Designing a nanobody against the C-terminal domain of the RNA polymerase alpha subunit

The target, a bacterial protein containing the RNA polymerase alpha subunit C-terminal domain: MSNQTTWPKGVSQPAQRALATAGIENLAQLTAISEAELLKLHGMGPKAIRHLREALAEQGLTFAPGITNLPEVD

The starting nanobody, numbered sequentially along the chain: QVQLVESGGGLVQAGGSLRLSCAASGRTLSNSNSGWFRQAPGKEREFVAVVRGITGITDYAHSVKGRFTISRDNAKNTVYLQMNSLKPEDTAVYYCAVVDFISETSLKFYWGQGTQVTVSS

A model of the two together, with the target as the first chain:
Amino acid sequence: MSNQTTWPKGVSQPAQRALATAGIENLAQLTAISEAELLKLHGMGPKAIRHLREALAEQGLTFAPGITNLPEVD
Amino acid sequence: QVQLVESGGGLVQAGGSLRLSCAASGRTLSNSNSGWFRQAPGKEREFVAVVRGITGITDYAHSVKGRFTISRDNAKNTVYLQMNSLKPEDTAVYYCAVVDFISETSLKFYWGQGTQVTVSS
């Protein structure tokens, strides 16, 4: 089994097309993209985002963090 | 069309350091998310680090936090990965990745060609 794309059941065909058009073939790539950034894609809705978030969590992964007010330096 | 060229890989002993570079052309990195993924033999490509857009907010995989530092030089259109305290489990091909925000409703994910990092004990 290579890096074959098997998207969660709740990720609709329009959402899958949006991901394919963006060159996103697997869940790991979503760790470089925030939920807010992905949600802007044509065809991407909150339901698809929720299912993707759940699938990431099952693999111990998360979307990139959103914009925060906290400073990055220690 | 974005082109990404990685450099700086090589063979290093455990505990050593390497600095990877990824020079981008075609588009500027200042508004893009840019970062690094890695792939060990027989494993899936995994996230390592990202520096995001104009804000410059960074994030790291748990396994590299405290040892690796991502930075970006917008004038040189280059993203760097400083890898310190290297371990044999860091051995992988490291890929530069860029998420380009083409419009309000579209983005494109680009990969570099990869650079090999080998950490011997």
């Amino acid at each position: 089994m290579s890096n074959q794309t098997t998207w969660p059941k709740g990720v609709s065909q329009p959402a899958q097309r949006a991901l394919a058009t963006a060159g996103i073939e697997n869940l790991a790539q979503l760790t470089a993209i925030s939920e807010a950034e992905l949600l802007k894609l044509h065809g991407m809705g909150p339901k698809a985002i929720r299912h993707l978030r759940e699938a990431l969590a099952e693999q111990g992964l998360t979307f990139a963090p959103g914009i925060t007010n906290l400073p990055e330096v220690d | 069309q974005v082109q990404l060229v990685e450099s700086g890989g090589g063979l290093v002993q455990a505990g050593g350091s390497l600095r990877l570079s990824c020079a981008a052309s075609g588009r500027t990195l200042s508004n893009s998310n840019s970062g690094w993924f890695r792939q060990a033999p027989g494993k899936e490509r995994e996230f390592v680090a990202v520096v995001r857009g104009i804000t410059g907010i960074t994030d790291y995989a748990h396994s590299v936090k405290g040892r690796f530092t991502i930075s970006r030089d917008n004038a040189k259109n280059t993203v760097y990965l400083q890898m310190n305290s290297l371990k044999p489990e860091d051995t992988a091909v490291y890929y530069c990745a860029v998420v380009d925000f083409i419009s309000e409703t579209s983005l494109k994910f680009y990969w570099g060609q990869g650079t090999q990092v080998t950490v011997s004990s």

All structures and binding outcomes here are computed predictions, not experimental measurements.

Round 1. Problem: The binder's Asn33, in CDR1, hydrogen-bonds to target Glu37 and the backbone of target Ala32. In its CDR3, Phe101 rests against target Glu37, Thr105 forms a backbone hydrogen bond with target His42, and Leu107 nestles among target Ala22, Ile33 and Leu41. How does Asn33His/Phe101Lys/Thr105Tyr/Leu107Trp compare with the start? Solution: It ranks far worse, and no reliable complex emerges. Tryptophan may overfill leucine's hydrophobic niche, though any of the four mutations could be responsible.

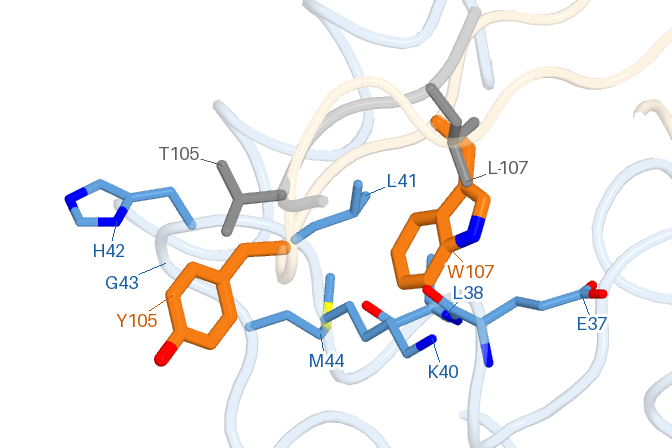
Leu107Trp and Thr105Tyr, overlaid on the earlier pose near target Leu41 and His42, with old side chains gray, new ones orange and target residues blue. Dashes in these pictures mark polar contacts in a single prediction; the text goes by what most predictions agree on, which may be fewer bonds.

Round 2. Problem: Asn33Ser/Phe101Ile/Thr105Tyr/Lys108Asn alters three of the same binder positions, plus Lys108, which lies against target Ala22. What happens with Leu107 left in place? Solution: The predicted loss is again large, with no dependable pose. Serine may be too short to bridge target Ala32 and Glu37, and isoleucine lacks phenylalanine's flat face.

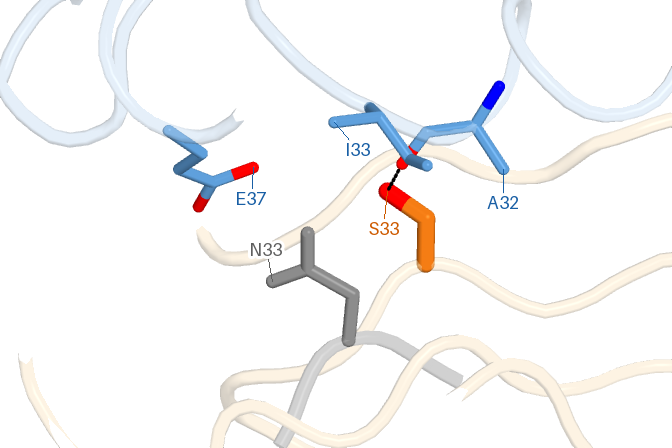
Asn33Ser beside target Ala32, Ile33 and Glu37.

Round 3. Problem: The binder's Val50, in CDR2, touches target Ala32, and its Phe101 touches target Glu37. What does Val50Arg/Phe101Tyr do? Solution: The pair is computed to be strongly unfavorable, and the binder's placement becomes uncertain. Tyrosine adds only a hydroxyl, so the likelier culprit is a long, charged arginine where a compact valine fitted.

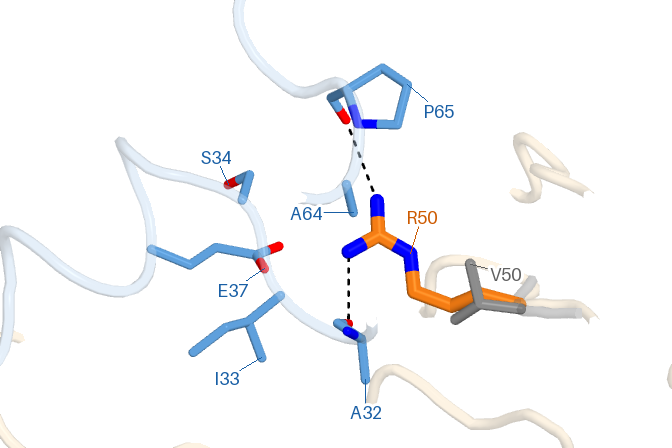
Val50Arg near target Ala32, Ile33 and Glu37.

Round 4. Problem: The binder's Thr28 and Thr55 have no lasting target contact, Glu104 grazes target Lys40, and Thr105 has its backbone bond to target His42. Where does Thr28Leu/Thr55Gly/Glu104Ser/Thr105Pro rank? Solution: About level with the start, which remains the running best. Pro105 trades the His42 bond for contact with target Thr21, while the other three new residues make no stable contact. These positions seem tolerant.

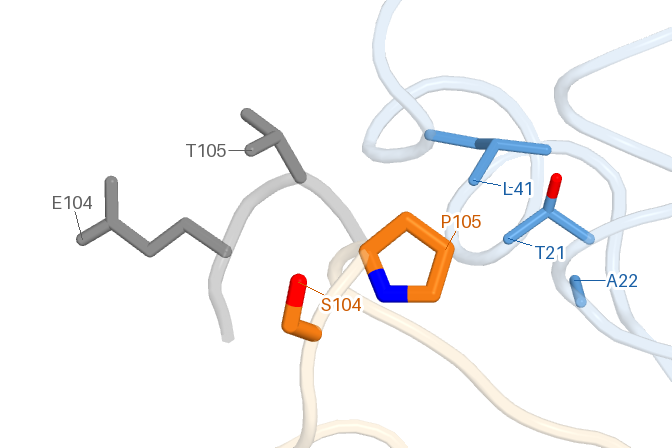
Thr105Pro and Glu104Ser near target Thr21, Ala22 and Leu41, with the old binder overlaid on the new pose.

Round 5. Problem: The binder's Phe109 lies against target Ile24 and Gln29 and shares a backbone hydrogen bond with target Ala22. Its Thr105 bonds to target His42, while Ile57 and Thr58 have no regular partner. How does Ile57His/Thr58Lys/Thr105Asp/Phe109Glu fare? Solution: It ranks far worse and cannot be placed reliably. Glutamate at 109 is a plausible cause, since burying a charge against isoleucine is costly.

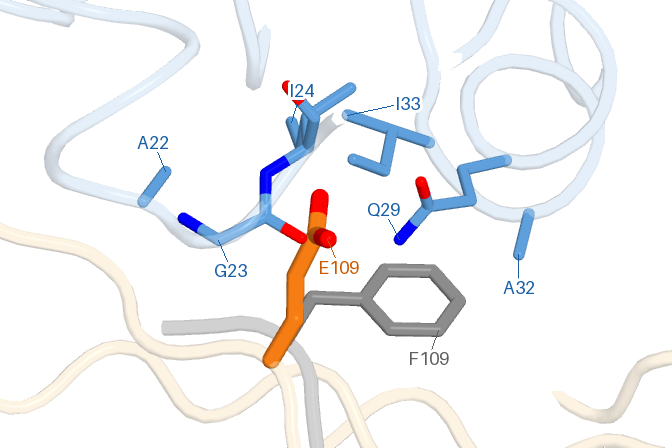
Phe109Glu, overlaid on the earlier pose near target Ala22, Ile24 and Gln29.

Round 6. Problem: The binder's Arg52, in CDR2, forms a salt bridge with target Glu37 and a hydrogen bond to the backbone of target Pro65. Its Asn33 and Val50 both meet target Ala32. What follows from Asn33Phe/Val50Pro/Arg52Lys? Solution: A large predicted loss, with no trustworthy pose. Lysine keeps the charge, but phenylalanine cannot make asparagine's side-chain hydrogen bonds, and proline may distort the strand.

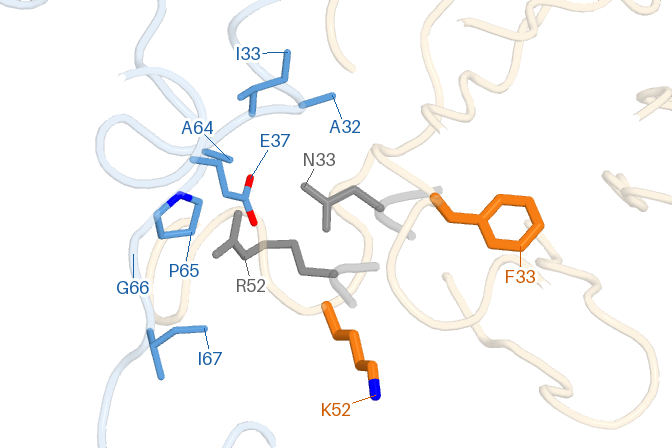
Arg52Lys and Asn33Phe, overlaid on the earlier pose near target Ala32, Glu37 and Pro65.

Round 7. Problem: The binder's Asn31 makes no consistent target contact, and its Lys108 leans on target Ala22. What is the effect of Asn31Ser/Lys108Arg? Solution: It ranks better and becomes the running best. Arg108 keeps the Ala22 contact and adds a hydrogen bond to the backbone of target Thr21, while Ser31 stays unengaged. Arginine's guanidinium group suits backbone carbonyls and may explain the gain, though the two mutations are not separated.

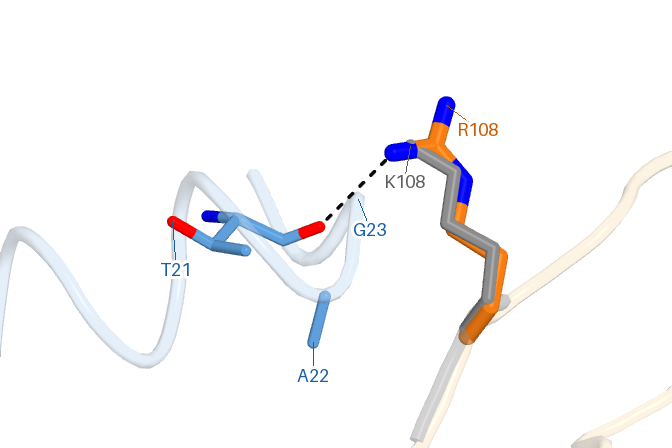
Lys108Arg beside target Thr21, Ala22 and Gly23.

Round 8. Problem: The binder's Arg52 links target Glu37 and Pro65, and Asp59 also touches that proline. Its Val99 sits on target Ala32 and Ile33, and Phe109 meets target Ala22 and Gln29. How does Arg52Asp/Asp59Trp/Val99Pro/Phe109Leu compare with the running best? Solution: It is computed to be highly unfavorable, and the binder shifts. Asp52 only skims target residues 65 to 67, Pro99 loses target Ala32, and Leu109 keeps the backbone bond but touches target Ile24 instead of Gln29. Contacts gained by Trp59 with target Thr62 and by Phe101 with target Lys40 do not compensate. Repulsion between Asp52 and target Glu37 may contribute.

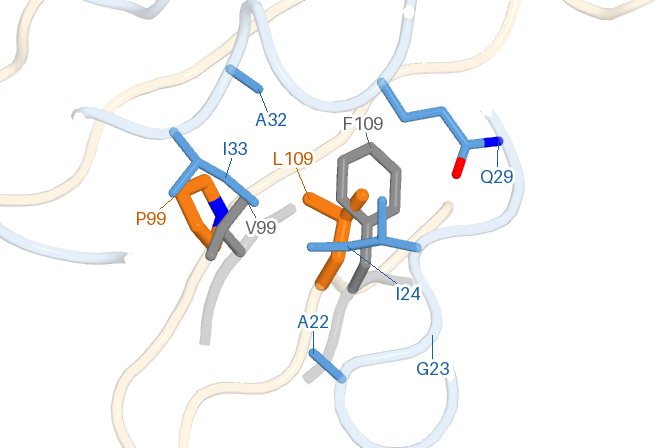
Phe109Leu and Val99Pro near target Ile24, Gln29, Ala32 and Ile33.

Round 9. Problem: The binder's Asn33 bonds to target Ala32 and Glu37, Asp59 touches target Pro65, Glu104 brushes target Lys40, and Phe109 meets target Ala22 and Gln29. What does Asn33Tyr/Asp59Phe/Glu104Arg/Phe109Met bring? Solution: It ranks far worse, with no settled binding mode. Tyrosine is probably too bulky for asparagine's place, and flexible methionine may substitute poorly for a rigid ring.

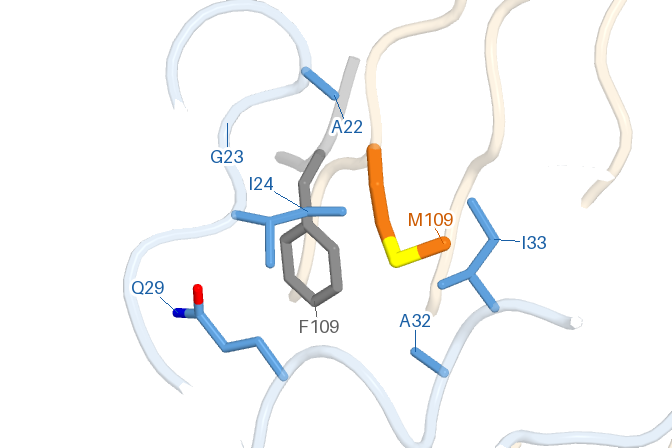
Phe109Met near target Ala22, Ile24 and Gln29.

Round 10. Problem: The binder's Leu107 sits among target Ala22, Ile33 and Leu41, while Arg108 bonds to target Thr21 and touches Ala22. What if the hydrophobic and positive side chains change order, as in Leu107Lys/Arg108Leu? Solution: The predicted loss is large, and no credible pose remains. Lysine would put a charge into a greasy niche, probably the main cost, and leucine cannot make arginine's side-chain hydrogen bond.

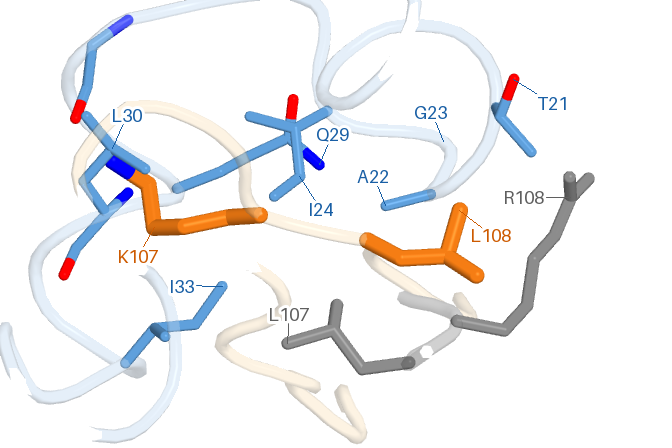
Leu107Lys and Arg108Leu, overlaid on the earlier pose near target Thr21, Ala22 and Ile33.

Round 11. Problem: The binder's Arg52 has its salt bridge to target Glu37 and its hydrogen bond and packing with target Pro65. Its Leu29 and Asp100 lack steady partners, and Glu104 grazes target Lys40. Where does Leu29Ile/Arg52Ile/Asp100Arg/Glu104Ser land? Solution: It is a predicted gain and the new running best. Ile52 gives up both polar links but still rests on Pro65, so the salt bridge is dispensable here. Ile29 and Arg100 make no stable contact, and Ser104 still only grazes Lys40. The contacts do not explain the gain.

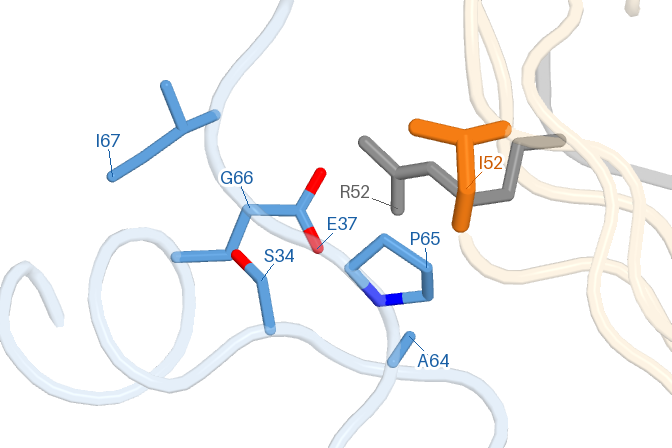
Arg52Ile near target Glu37, Pro65 and Ile67.

Round 12. Problem: The binder's Ile52 rests on target Pro65, Thr55 is unengaged, and Phe109 contacts target Ala22, Ile24 and Gln29. How does Ile52Arg/Thr55Val/Phe109Trp do? Solution: It ranks far worse, without a reliable complex. Earlier designs docked with Arg52, and position 55 has accepted glycine, so suspicion falls on tryptophan being too large for phenylalanine's site.

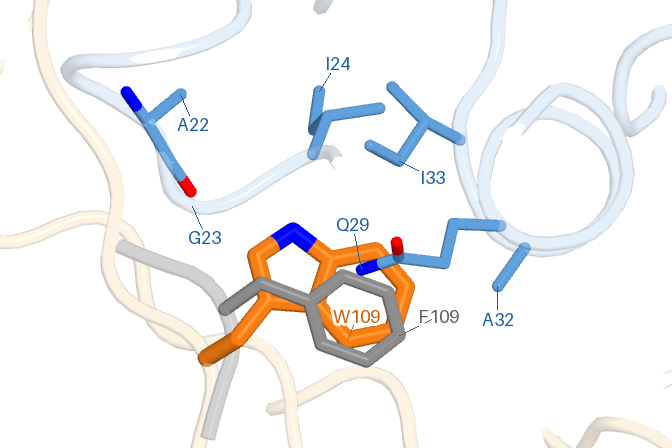
Phe109Trp near target Ala22, Ile24 and Gln29.

Round 13. Problem: The binder's Asn33 still bonds to target Ala32 and Glu37, and Leu107 lies among target Ala22, Ile33 and Leu41. What do two aromatic rings, Asn33Tyr/Leu107Phe, do here? Solution: They are computed to be strongly unfavorable, leaving the pose unresolved. Phenylalanine preserves hydrophobicity, but either ring could crowd a site fitted to a smaller residue.

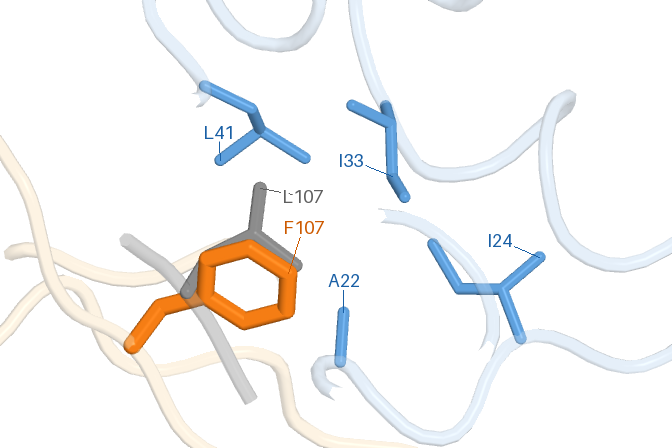
Leu107Phe, overlaid on the earlier pose near target Ala22, Ile33 and Leu41.

Round 14. Problem: The binder's Asn33 and Phe101 both meet target Glu37, Ile52 touches target Pro65, and Ser104 brushes target Lys40. What comes of Asn33Pro/Ile52Trp/Phe101Asn/Ser104Tyr? Solution: A large predicted loss, with no convincing placement. Proline cannot donate hydrogen bonds, asparagine offers less packing surface than phenylalanine, and tryptophan may crowd target Pro65. Their individual costs are unknown.

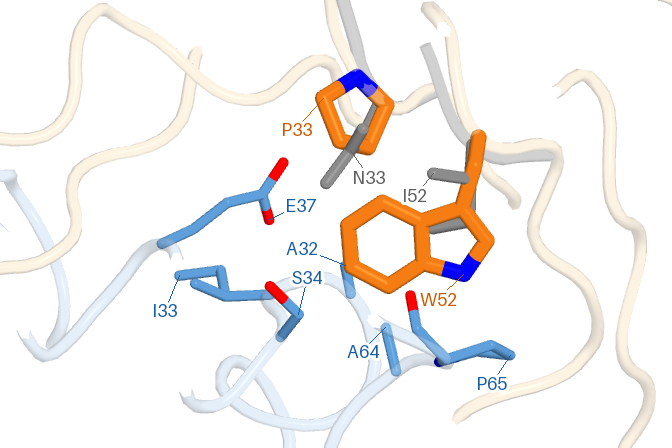
Ile52Trp and Asn33Pro, overlaid on the earlier pose near target Ala32, Glu37 and Pro65.

Round 15. Problem: The binder's Ile52 touches target Pro65, while Thr55 in CDR2 and Ile102 in CDR3 have no lasting contact. How does Ile52Val/Thr55Asn/Ile102Pro rank? Solution: It ranks better and takes over as the running best. Val52 touches target Pro65 and Ile67, Asn55 also meets Ile67, and Pro102 skims target Pro71 and Glu72. The backbone bond from binder Thr105 to target His42 disappears, but Arg100 and Phe101 now engage target Glu72. A smaller residue at 52 and a stiffer CDR3 may help the target's C-terminal tail settle against the binder.

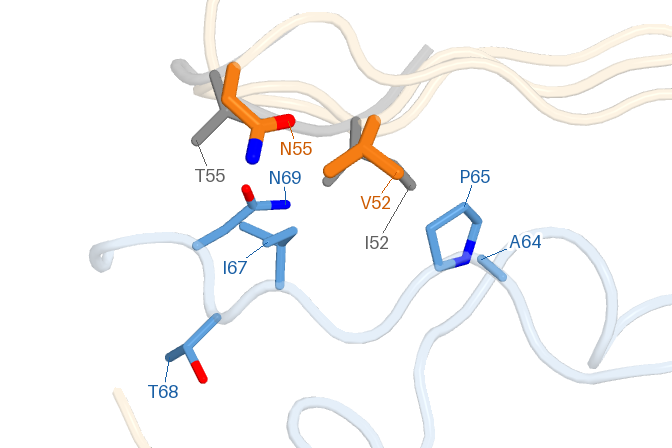
Ile52Val and Thr55Asn near target Pro65, Ile67 and Asn69.

Round 16. Problem: The binder's Arg108 now only grazes target Thr21 and Ala22. Its Phe109 covers target Gly23, Ile24 and Gln29 and keeps the backbone bond to Ala22. What does Arg108Ser/Phe109Met change? Solution: The variant ranks far worse. Ser108 just brushes Ala22, and Met109 retains the backbone bond and Gln29 but loses Gly23 and Ile24. The binder's framework residue Phe37 also loses target Ala28. Since Arg108 was making little contact, the missing ring is the likelier cause.

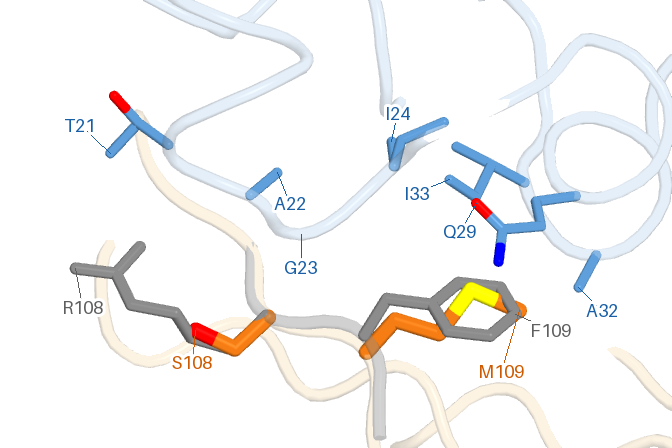
Phe109Met and Arg108Ser near target Ala22, Gly23, Ile24 and Gln29.

Round 17. Problem: The binder's Val50 touches target Ala32, Ile54 skims target Ile67 and Asn69, and Arg100 forms a salt bridge with target Glu72. Its Phe101 lies against target Glu37 and Asn69, with a backbone bond to Glu72. What is the result of Val50Pro/Ile54Val/Arg100Tyr/Phe101Leu? Solution: It is computed to be highly unfavorable, and the pose moves. Pro50 now meets target Leu70, Val54 meets target Ala57, Gly60 and Leu61, and Leu101 touches target Glu37 and Ile67. Tyr100 finds no partner. Both Glu72 links vanish, and the binder's Phe37 loses target Ala32 while its Ile57 and Asp59 lose target Pro65. The new contacts probably reflect a poorer docking arrangement.

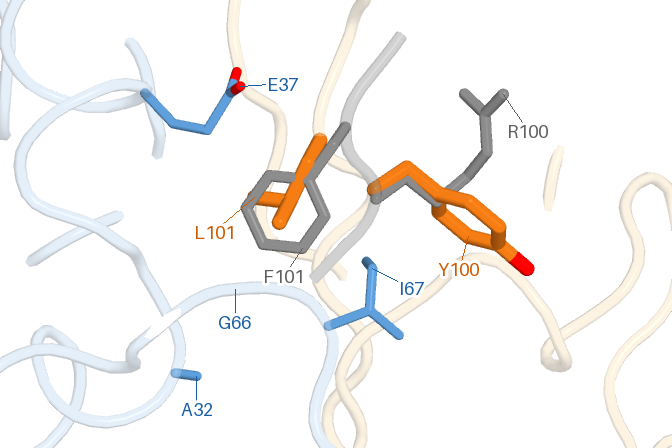
Phe101Leu and Arg100Tyr near target Glu37 and Ile67, with the old binder overlaid on the new pose.

Round 18. Problem: The binder's Gly53 brushes target Asn69, Val99 rests on target Ile33, and Pro102 skims target Pro71 and Glu72. How does Gly53Lys/Val99Ile/Pro102Val compare? Solution: It brings a large predicted loss. Lys53 grazes target Glu37, Ile99 adds target Ala32, and Val102 has no steady contact. The binder's Thr105 regains target His42, and Phe101 picks up target Lys40. These added contacts do not explain the loss, but replacing glycine and proline may reshape the loops that hold the target's tail.

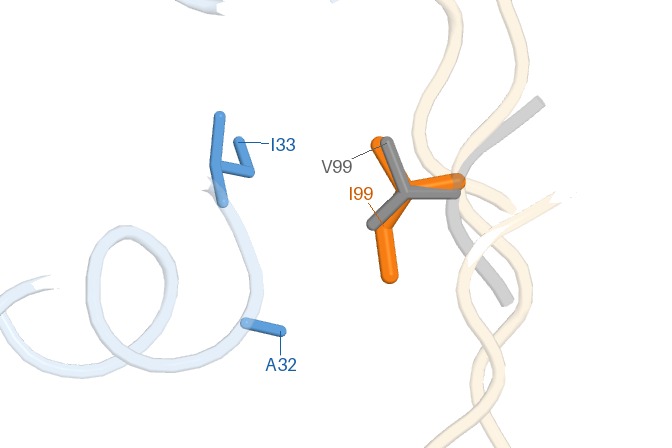
Val99Ile beside target Ala32 and Ile33.

Round 19. Problem: The binder's Asn33 bonds to target Ala32, Glu37 and Asn69, and Asn55 touches target Ile67. Its Arg100 pairs with target Glu72, and Phe101 meets target Glu37, Asn69 and Glu72. What does Asn33Asp/Asn55Thr/Arg100Met/Phe101Arg do? Solution: It ranks far worse, and no dependable complex forms. Aspartate matches asparagine's size but would face the negative Glu37, while methionine cannot form the salt bridge. Both are plausible costs, as is losing the ring at 101.

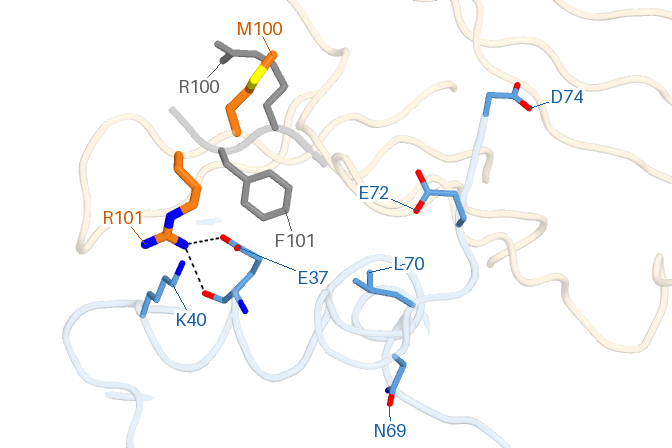
Phe101Arg and Arg100Met near target Glu37, Asn69 and Glu72.

The best design overall comes from round 15. It carries Leu29Ile/Asn31Ser/Arg52Val/Thr55Asn/Asp100Arg/Ile102Pro/Glu104Ser/Lys108Arg, ranks far better than the start, and has a confidently predicted interface.

Its sequence: QVQLVESGGGLVQAGGSLRLSCAASGRTISSSNSGWFRQAPGKEREFVAVVVGINGITDYAHSVKGRFTISRDNAKNTVYLQMNSLKPEDTAVYYCAVVRFPSSTSLRFYWGQGTQVTVSS

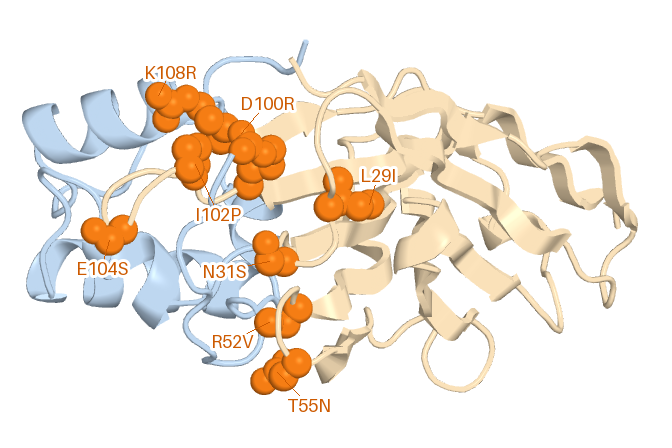
The final complex, with the target pale blue, the binder pale orange and side chains that differ from the start as orange spheres.

What does this target want from a binder? The predictions favor a closely fitted hydrophobic center, although every round combines mutations, so preferences at single positions are inferences. The binder's Leu107 fills the niche formed by target Ala22, Ile33 and Leu41, and Phe109 covers target Gly23, Ile24 and Gln29. Compact valines at binder positions 50 and 99 meet target Ala32 and Ile33. The framework's Phe37, Phe47 and Trp111, never varied, cover the target helix from Ala28 to Ala32. Beside this center, the predictions favor a small, neutral hydrogen-bonding residue at binder position 33, namely asparagine, and phenylalanine at 101, both facing target Glu37.

At the target's tail, they favor a small branched side chain at binder position 52, with Asn55 nearby, against the stretch from target Pro65 to Ile67. Positive residues suit the acidic end, where the binder's Arg100 pairs with target Glu72 and its Arg27 with target Asp74. The binder's Gly53 and Pro102 may support this arrangement, while positions 28, 104 and 105 appear more forgiving.

The predictions disfavor charge or extra bulk in the hydrophobic center and negative charge facing target Glu37. Every variant that replaces the binder's Asn33, Val50, Val99, Phe101, Leu107 or Phe109 ranks far worse, so keeping those residues and varying the rim is the approach they favor.